A binder for this site on pyridoxamine 5'-phosphate oxidase from Alphaproteobacteria faces two kinds of surface at once. One is a largely nonpolar helical face. The other is a neighbouring loop, where prolines and aliphatic side chains mingle with an acidic residue and exposed backbone groups.

Target sequence: MSESMKGEIAEILRAGNDLTIATLRADGAPQATTVSYVSDGLDIFFGCAADSPKAQNLARDPRVSLTVNLPYEDWGQIRGVSLFGRARRITDVDELARVGALFVAKFPQIGDALPSDPNVMALFCITPEVVSVLDYRKGFGHTELVTL

Starting minibinder: DFAERIGRKVRNKPPEEALRIIIEAVREIKASPEADTPEGRLALTFLQFLGLQLVQNNPSPATRALYRRIRRLAQ

The predicted pose of the binder on its target:
């Protein structure tokens, strides 16, 4: 059962292009932003400016929530995930190379976005812990909770 | 495949040495007919992305200069 649901989560993550992530501000309030991402199985990777509010929030508190919502023509085709997890900054060179290859393959236009002079950018890995899977193909409002 | 080979070459290397390995990879592609193929352009993009991440994790005047060199050579 949970292995089948892991496959469904991975498929939704593979199909999406952006996610909306909530991080915790210093005052405890949520901050939601939308970023492009890549995935490998259940692991989710994104990048942002290292001095951005979300990177500063994650350095303080790694807890995140995020959603990926696939496009649909009608409500009977709604699919997506809403999840809780933890983010960590990627520093290992083998991991950077693997994730870099995933980003370049999914978004070859990323080369146009690279800075001429380096600025401080950070790459993060989000490991999901609890996932709510939305799949209205199985019935209106169908959700299934997966603890990982 | 290409990303895995580069990863192995730079594994356990100091950041400056890793960036110099990337510079050599850029030079090889740019000197070849592959530079103008989709595969070559993706490889050059990957090398620039990896170079940027190495500098971000190990910022110094030397690593920044090596990254800028990668960018110039890849153009």

All structures and binding effects described here are computed, not measured. The binder has 75 residues, so every higher residue number belongs to the target.

## Mutant 1: Leu50

Proline in place of Leu50 likely disfavors complex formation strongly. Leu50, on the binder's third helix, rests against the target's Leu96 and Ala97, whereas the mutant has no reliable binding geometry. Proline lacks a backbone NH and probably disrupts the helix.

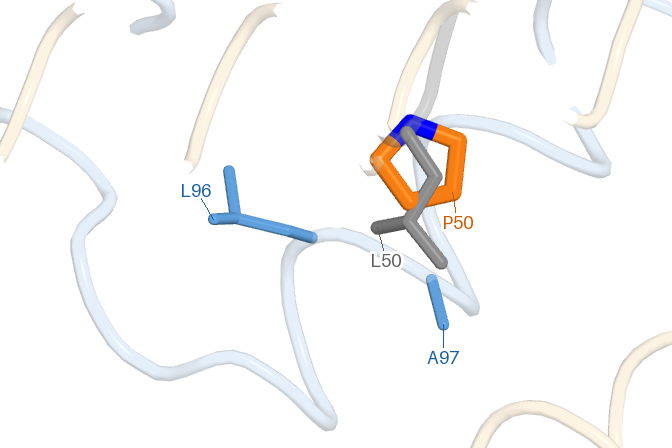
Proline (orange) in place of Leu50 (gray) is overlaid on the earlier pose beside target Leu96 and Ala97 (blue). These views use one predicted model apiece and draw its polar contacts as dashes; the text counts only contacts that most of the models share.

## Mutant 2: Lys9 and Leu50

Arginine in place of Lys9, with methionine in place of Leu50, yields a binder predicted to be stronger. Position 9, on the first helix, has no lasting target contact either way. Met50 still meets Leu96 and Ala97, and its flexible chain may fit them better, although Arg11 loses its packing against Asp94 and Leu54 leaves Val93. Both mutations are carried forward.

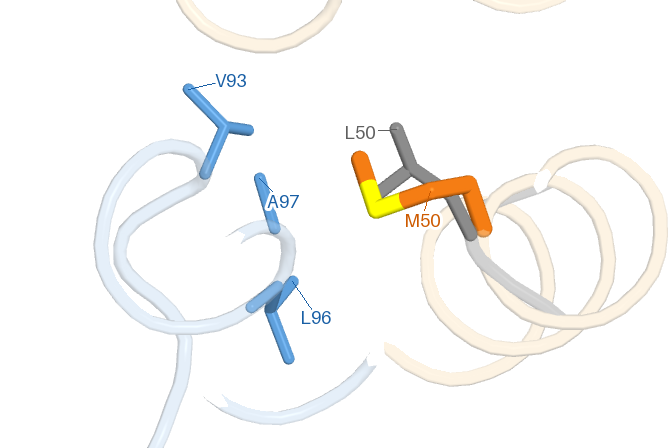
Methionine in place of Leu50 is shown with target Val93, Leu96 and Ala97.

## Mutant 3: Met50

With glutamate in place of Met50, binding is expected to fall far below that of the best design so far. The side chain loses Leu96 and Ala97, and the binder docks differently, plausibly because burying a carboxylate against nonpolar groups is costly.

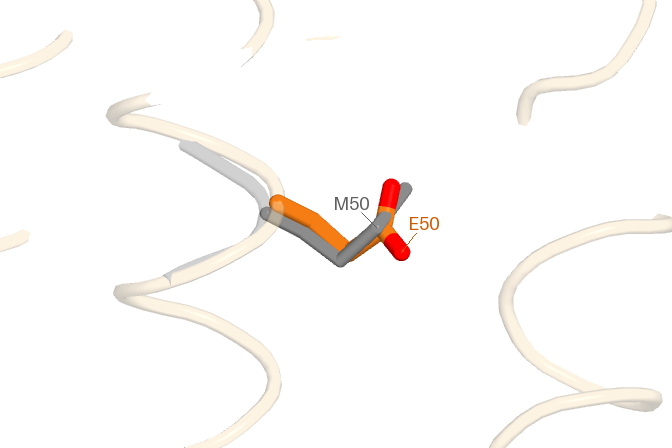
Glutamate in place of Met50 is shown with the earlier binder overlaid on the new pose.

## Mutant 4: Met50

Leucine in place of Met50 likely disfavors complex formation. Leucine still touches Leu96 and Ala97 and restores the packing of Arg11 and Leu54, but the binder's Asn57 loses a hydrogen bond to the Thr91 backbone. Since Arg9 remains, this reversal points to methionine as the source of the earlier gain.

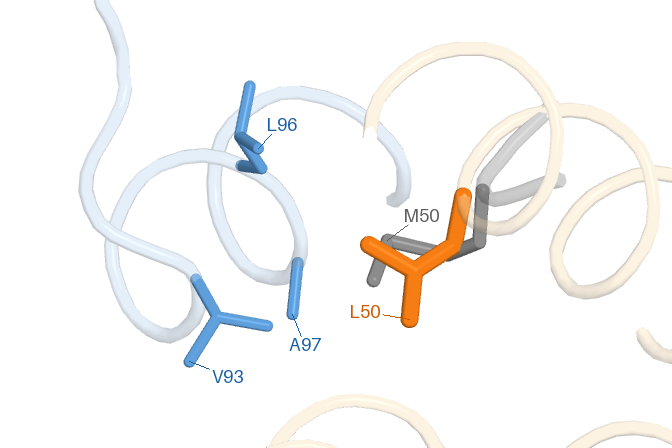
Leucine in place of Met50 appears beside target Val93, Leu96 and Ala97.

## Mutant 5: Met50 and Gln56

Leucine in place of both Met50 and Gln56 leaves a much weaker binder in the prediction. Gln56, on the third helix, hydrogen-bonds to the backbones of Asn119 and Met121. Leu56 lies along Pro118 through Met121, but its side chain cannot form such bonds. The loss exceeds that from Leu50 alone, suggesting that this loop needs a polar partner.

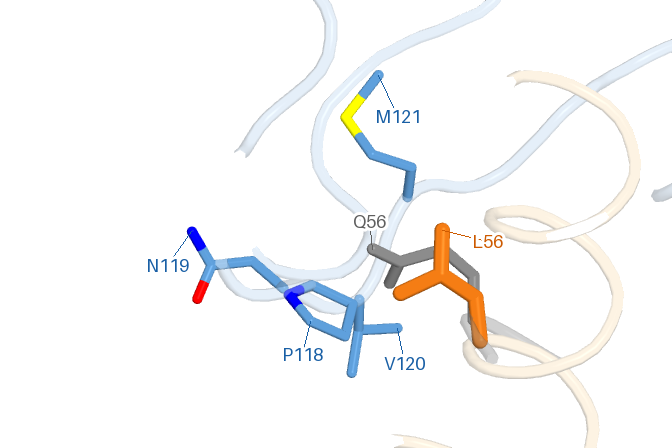
Leucine in place of Gln56 is shown with target Pro118 through Met121.

## Mutant 6: Phe46

With leucine in place of Phe46, binding is expected to drop sharply. From the third helix, the ring covers Ala97, Gly100 and Ala101, and without it no dependable complex emerges. These small residues probably form a shallow platform that suits a broad ring.

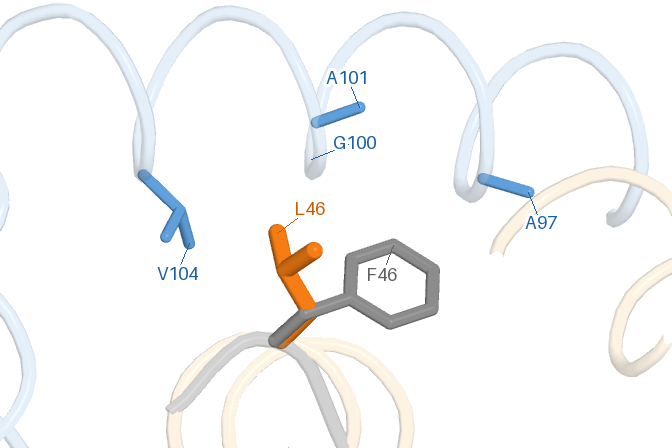
Leucine in place of Phe46 is overlaid on the earlier pose near target Ala97, Gly100, Ala101 and Val104.

## Mutant 7: Leu52 and Arg68

Phenylalanine in place of Leu52, with lysine in place of Arg68, likely hinders complex formation. Position 52, on the third helix, adds Leu114 and Met121 to its contacts with Pro115 and Pro118. On the fourth helix, however, Lys68 only grazes Ser116 and Asp117, giving up arginine's salt bridge to the latter. Asn57 also loses its hydrogen bond. Either mutation could be responsible.

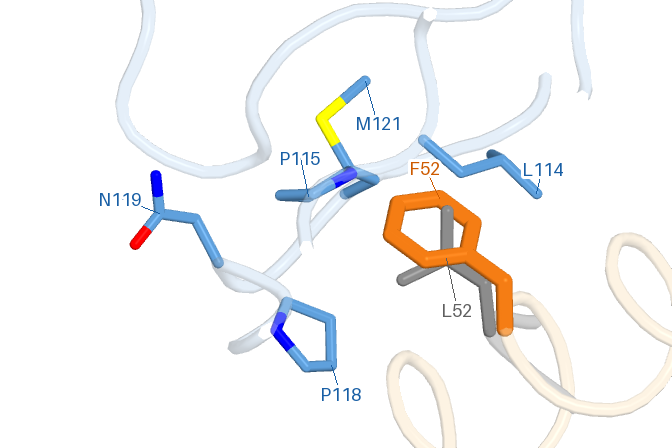
Phenylalanine in place of Leu52 appears with target Leu114, Pro115, Pro118 and Met121.

## Mutant 8: Asn57

Serine in place of Asn57 makes the modelled binder far weaker. Asparagine reaches from the third helix to touch Thr91 and hydrogen-bond to its backbone. Serine, apparently too short, keeps no stable contact, and the Arg68 salt bridge also disappears.

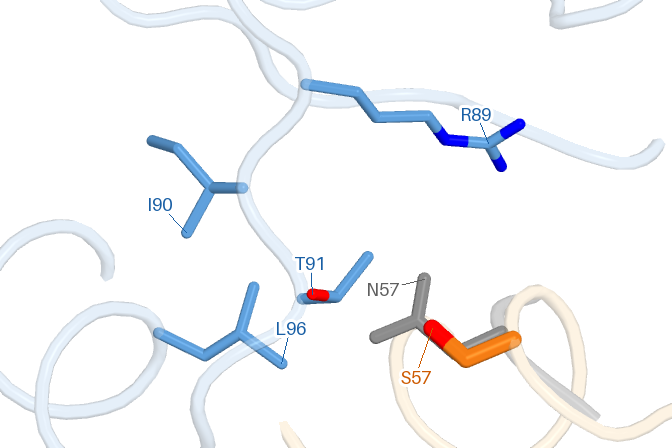
Serine in place of Asn57 is shown near target Arg89, Ile90, Thr91 and Leu96.

## Mutant 9: Gln56

With serine in place of Gln56, binding is expected to rise greatly. Serine gives up Asn119 but retains the backbone hydrogen bond to Met121 and the packing against Val120 and Met121. Leu52 now reaches Met121 too. A shorter polar side chain may let the helix settle closer while still satisfying the loop backbone. This becomes the best design so far.

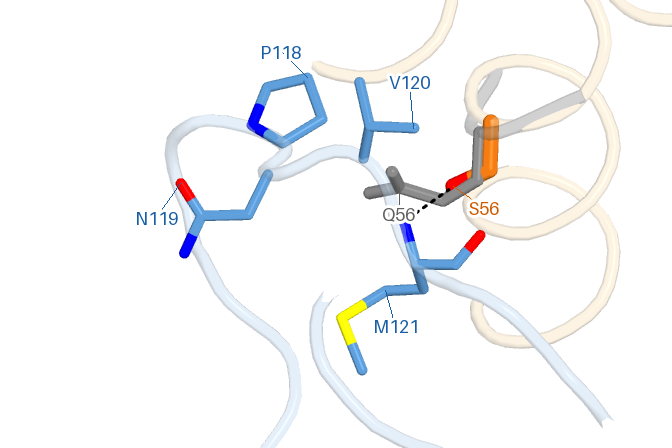
Serine in place of Gln56 appears beside target Pro118 through Met121.

## Mutant 10: Arg71

Lysine in place of Arg71 likely leaves complex formation about the same. This fourth-helix position keeps its hydrogen bond to the Leu114 backbone while its packing shifts from Leu114 to Ser116. Either donor seems adequate, and arginine stays.

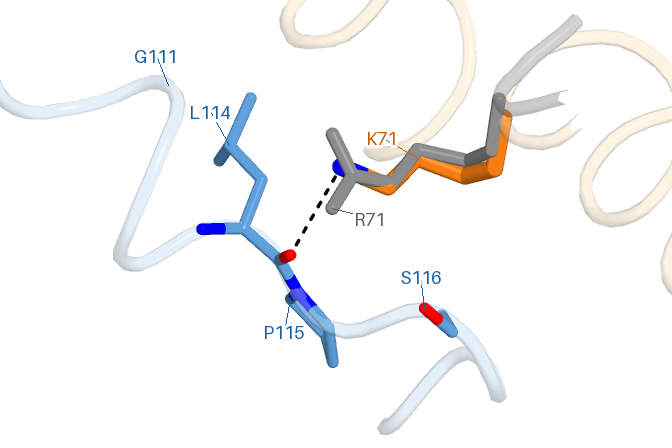
Lysine in place of Arg71 is shown with target Gly111, Leu114, Pro115 and Ser116.

## Mutant 11: Phe46 and Leu52

Histidine in place of Phe46, with glutamate in place of Leu52, gives a binder predicted to be much weaker. The original residues cover the alanine and glycine platform and the loop's Pro115, Pro118 and Met121, while the mutant cannot be placed reliably. Added polarity probably suits these patches poorly, though the two effects cannot be separated.

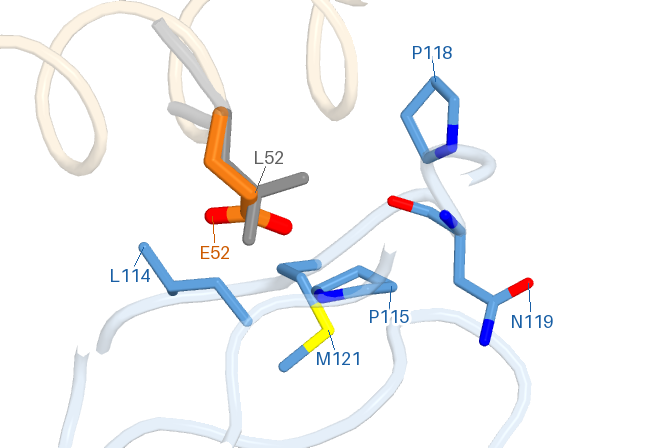
Glutamate in place of Leu52 is overlaid on the earlier pose near target Leu114, Pro115, Pro118 and Met121.

## Mutant 12: Gly7

With alanine in place of Gly7, binding is expected to stay level. Glycine, on the first helix, only brushes Val93, Asp94 and Ala97. Alanine sits against Asp94 and the binder's Ala3 reaches Ala97, but Leu52 loses Pro118. The changes may offset one another, and glycine is retained.

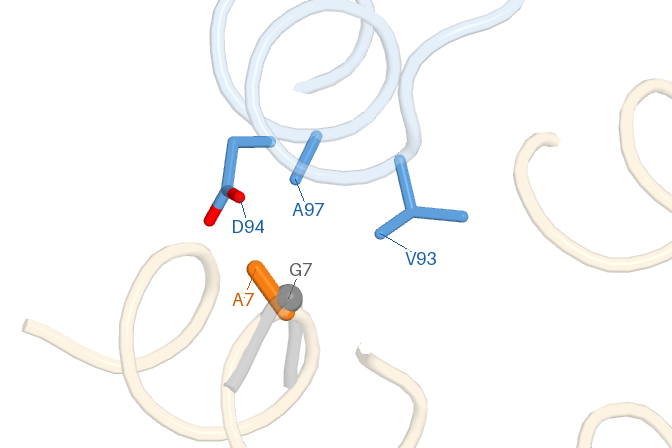
Alanine in place of Gly7 appears near target Val93, Asp94 and Ala97.

## Mutant 13: Met50

Phenylalanine in place of Met50 likely has little effect on complex formation. The ring meets the same Leu96 and Ala97, and extra packing by Phe49 and Gln53 brings no evident benefit. The patch seems to accept either large nonpolar side chain, and methionine stays.

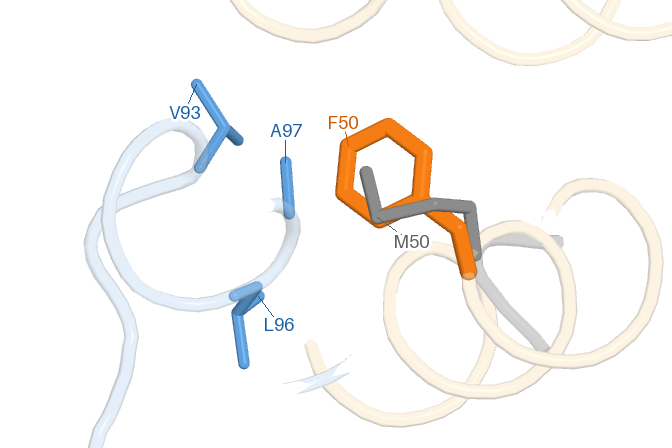
Phenylalanine in place of Met50 is shown beside target Val93, Leu96 and Ala97.

## Mutant 14: Val10 and Tyr67

Glutamate in place of Val10, with arginine in place of Tyr67, leaves a far weaker binder by computation. Val10, on the first helix, touches Val93, while Tyr67, on the fourth, lies against Pro118 and hydrogen-bonds to the Pro115 backbone. The mutant finds no trustworthy arrangement, perhaps because one or both new charges face nonpolar surface.

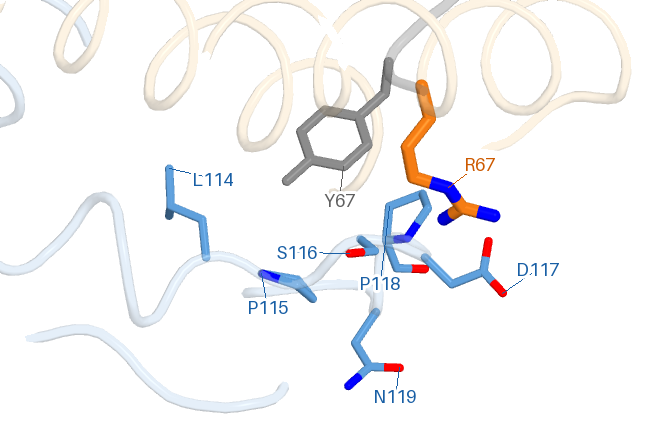
Arginine in place of Tyr67 is overlaid on the earlier pose beside target Leu114 through Asn119.

## Mutant 15: Thr45

With asparagine in place of Thr45, binding is expected to roughly match the best design so far. This third-helix position keeps Val104 and gains a hydrogen bond to the Pro108 backbone, while Leu42 loses Pro108. The new bond may merely repay that loss, and the mutation is not kept.

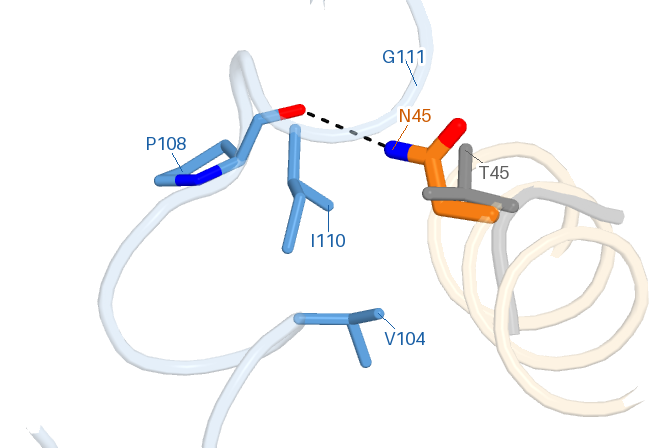
Asparagine in place of Thr45 appears with target Val104, Pro108, Ile110 and Gly111.

## Mutant 16: Leu52 and Tyr67

Phenylalanine in place of both Leu52 and Tyr67 likely disfavors complex formation. Phe52 adds contact with Leu114. Phe67 keeps Pro118 but, lacking the hydroxyl, loses the bond to Pro115. Asn57 loses its hydrogen bond in both mutants containing Phe52, hinting that the ring displaces the helix, although Phe52 is never tested alone.

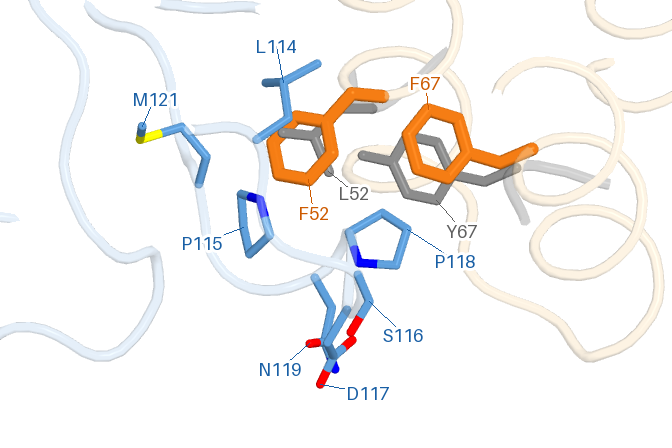
Phenylalanines in place of Leu52 and Tyr67 are shown with target Leu114 through Asn119 and Met121.

## What the target wants

The best design overall is mutant 9, carrying Arg9, Met50 and Ser56. Its interface is modelled with confidence, and it is predicted to bind far better than the starting design.

Final sequence: DFAERIGRRVRNKPPEEALRIIIEAVREIKASPEADTPEGRLALTFLQFMGLQLVSNNPSPATRALYRRIRRLAQ

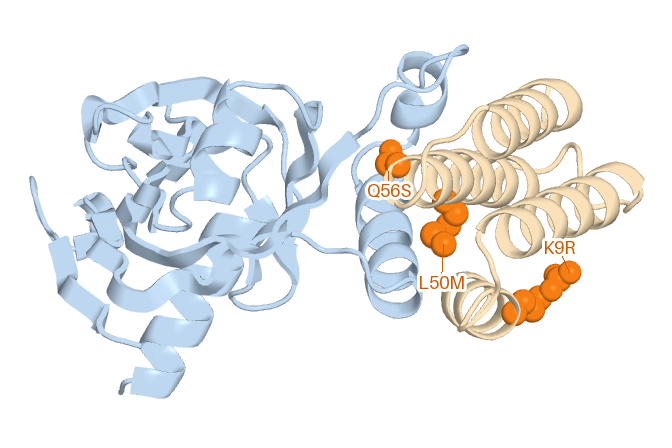
The final complex shows the target in pale blue, the binder in pale orange and the mutated side chains as orange spheres.

Against the target's helical face, the predictions favor large nonpolar side chains: phenylalanine at binder position 46, and methionine or phenylalanine at 50. Against the loops, they favor hydrogen-bonding groups of suitable reach, with a short serine at 56 for the Met121 backbone and a longer asparagine at 57 for Thr91. Val10, Leu52, Tyr67 and Arg68 appear worth keeping, though that evidence comes only from paired mutations. Positions 7, 45 and 71 tolerate the modest changes tried.

The predictions argue against proline within the contact helix, charge facing nonpolar patches, and extra hydrophobic contact gained at the expense of hydrogen bonds to the target's backbone.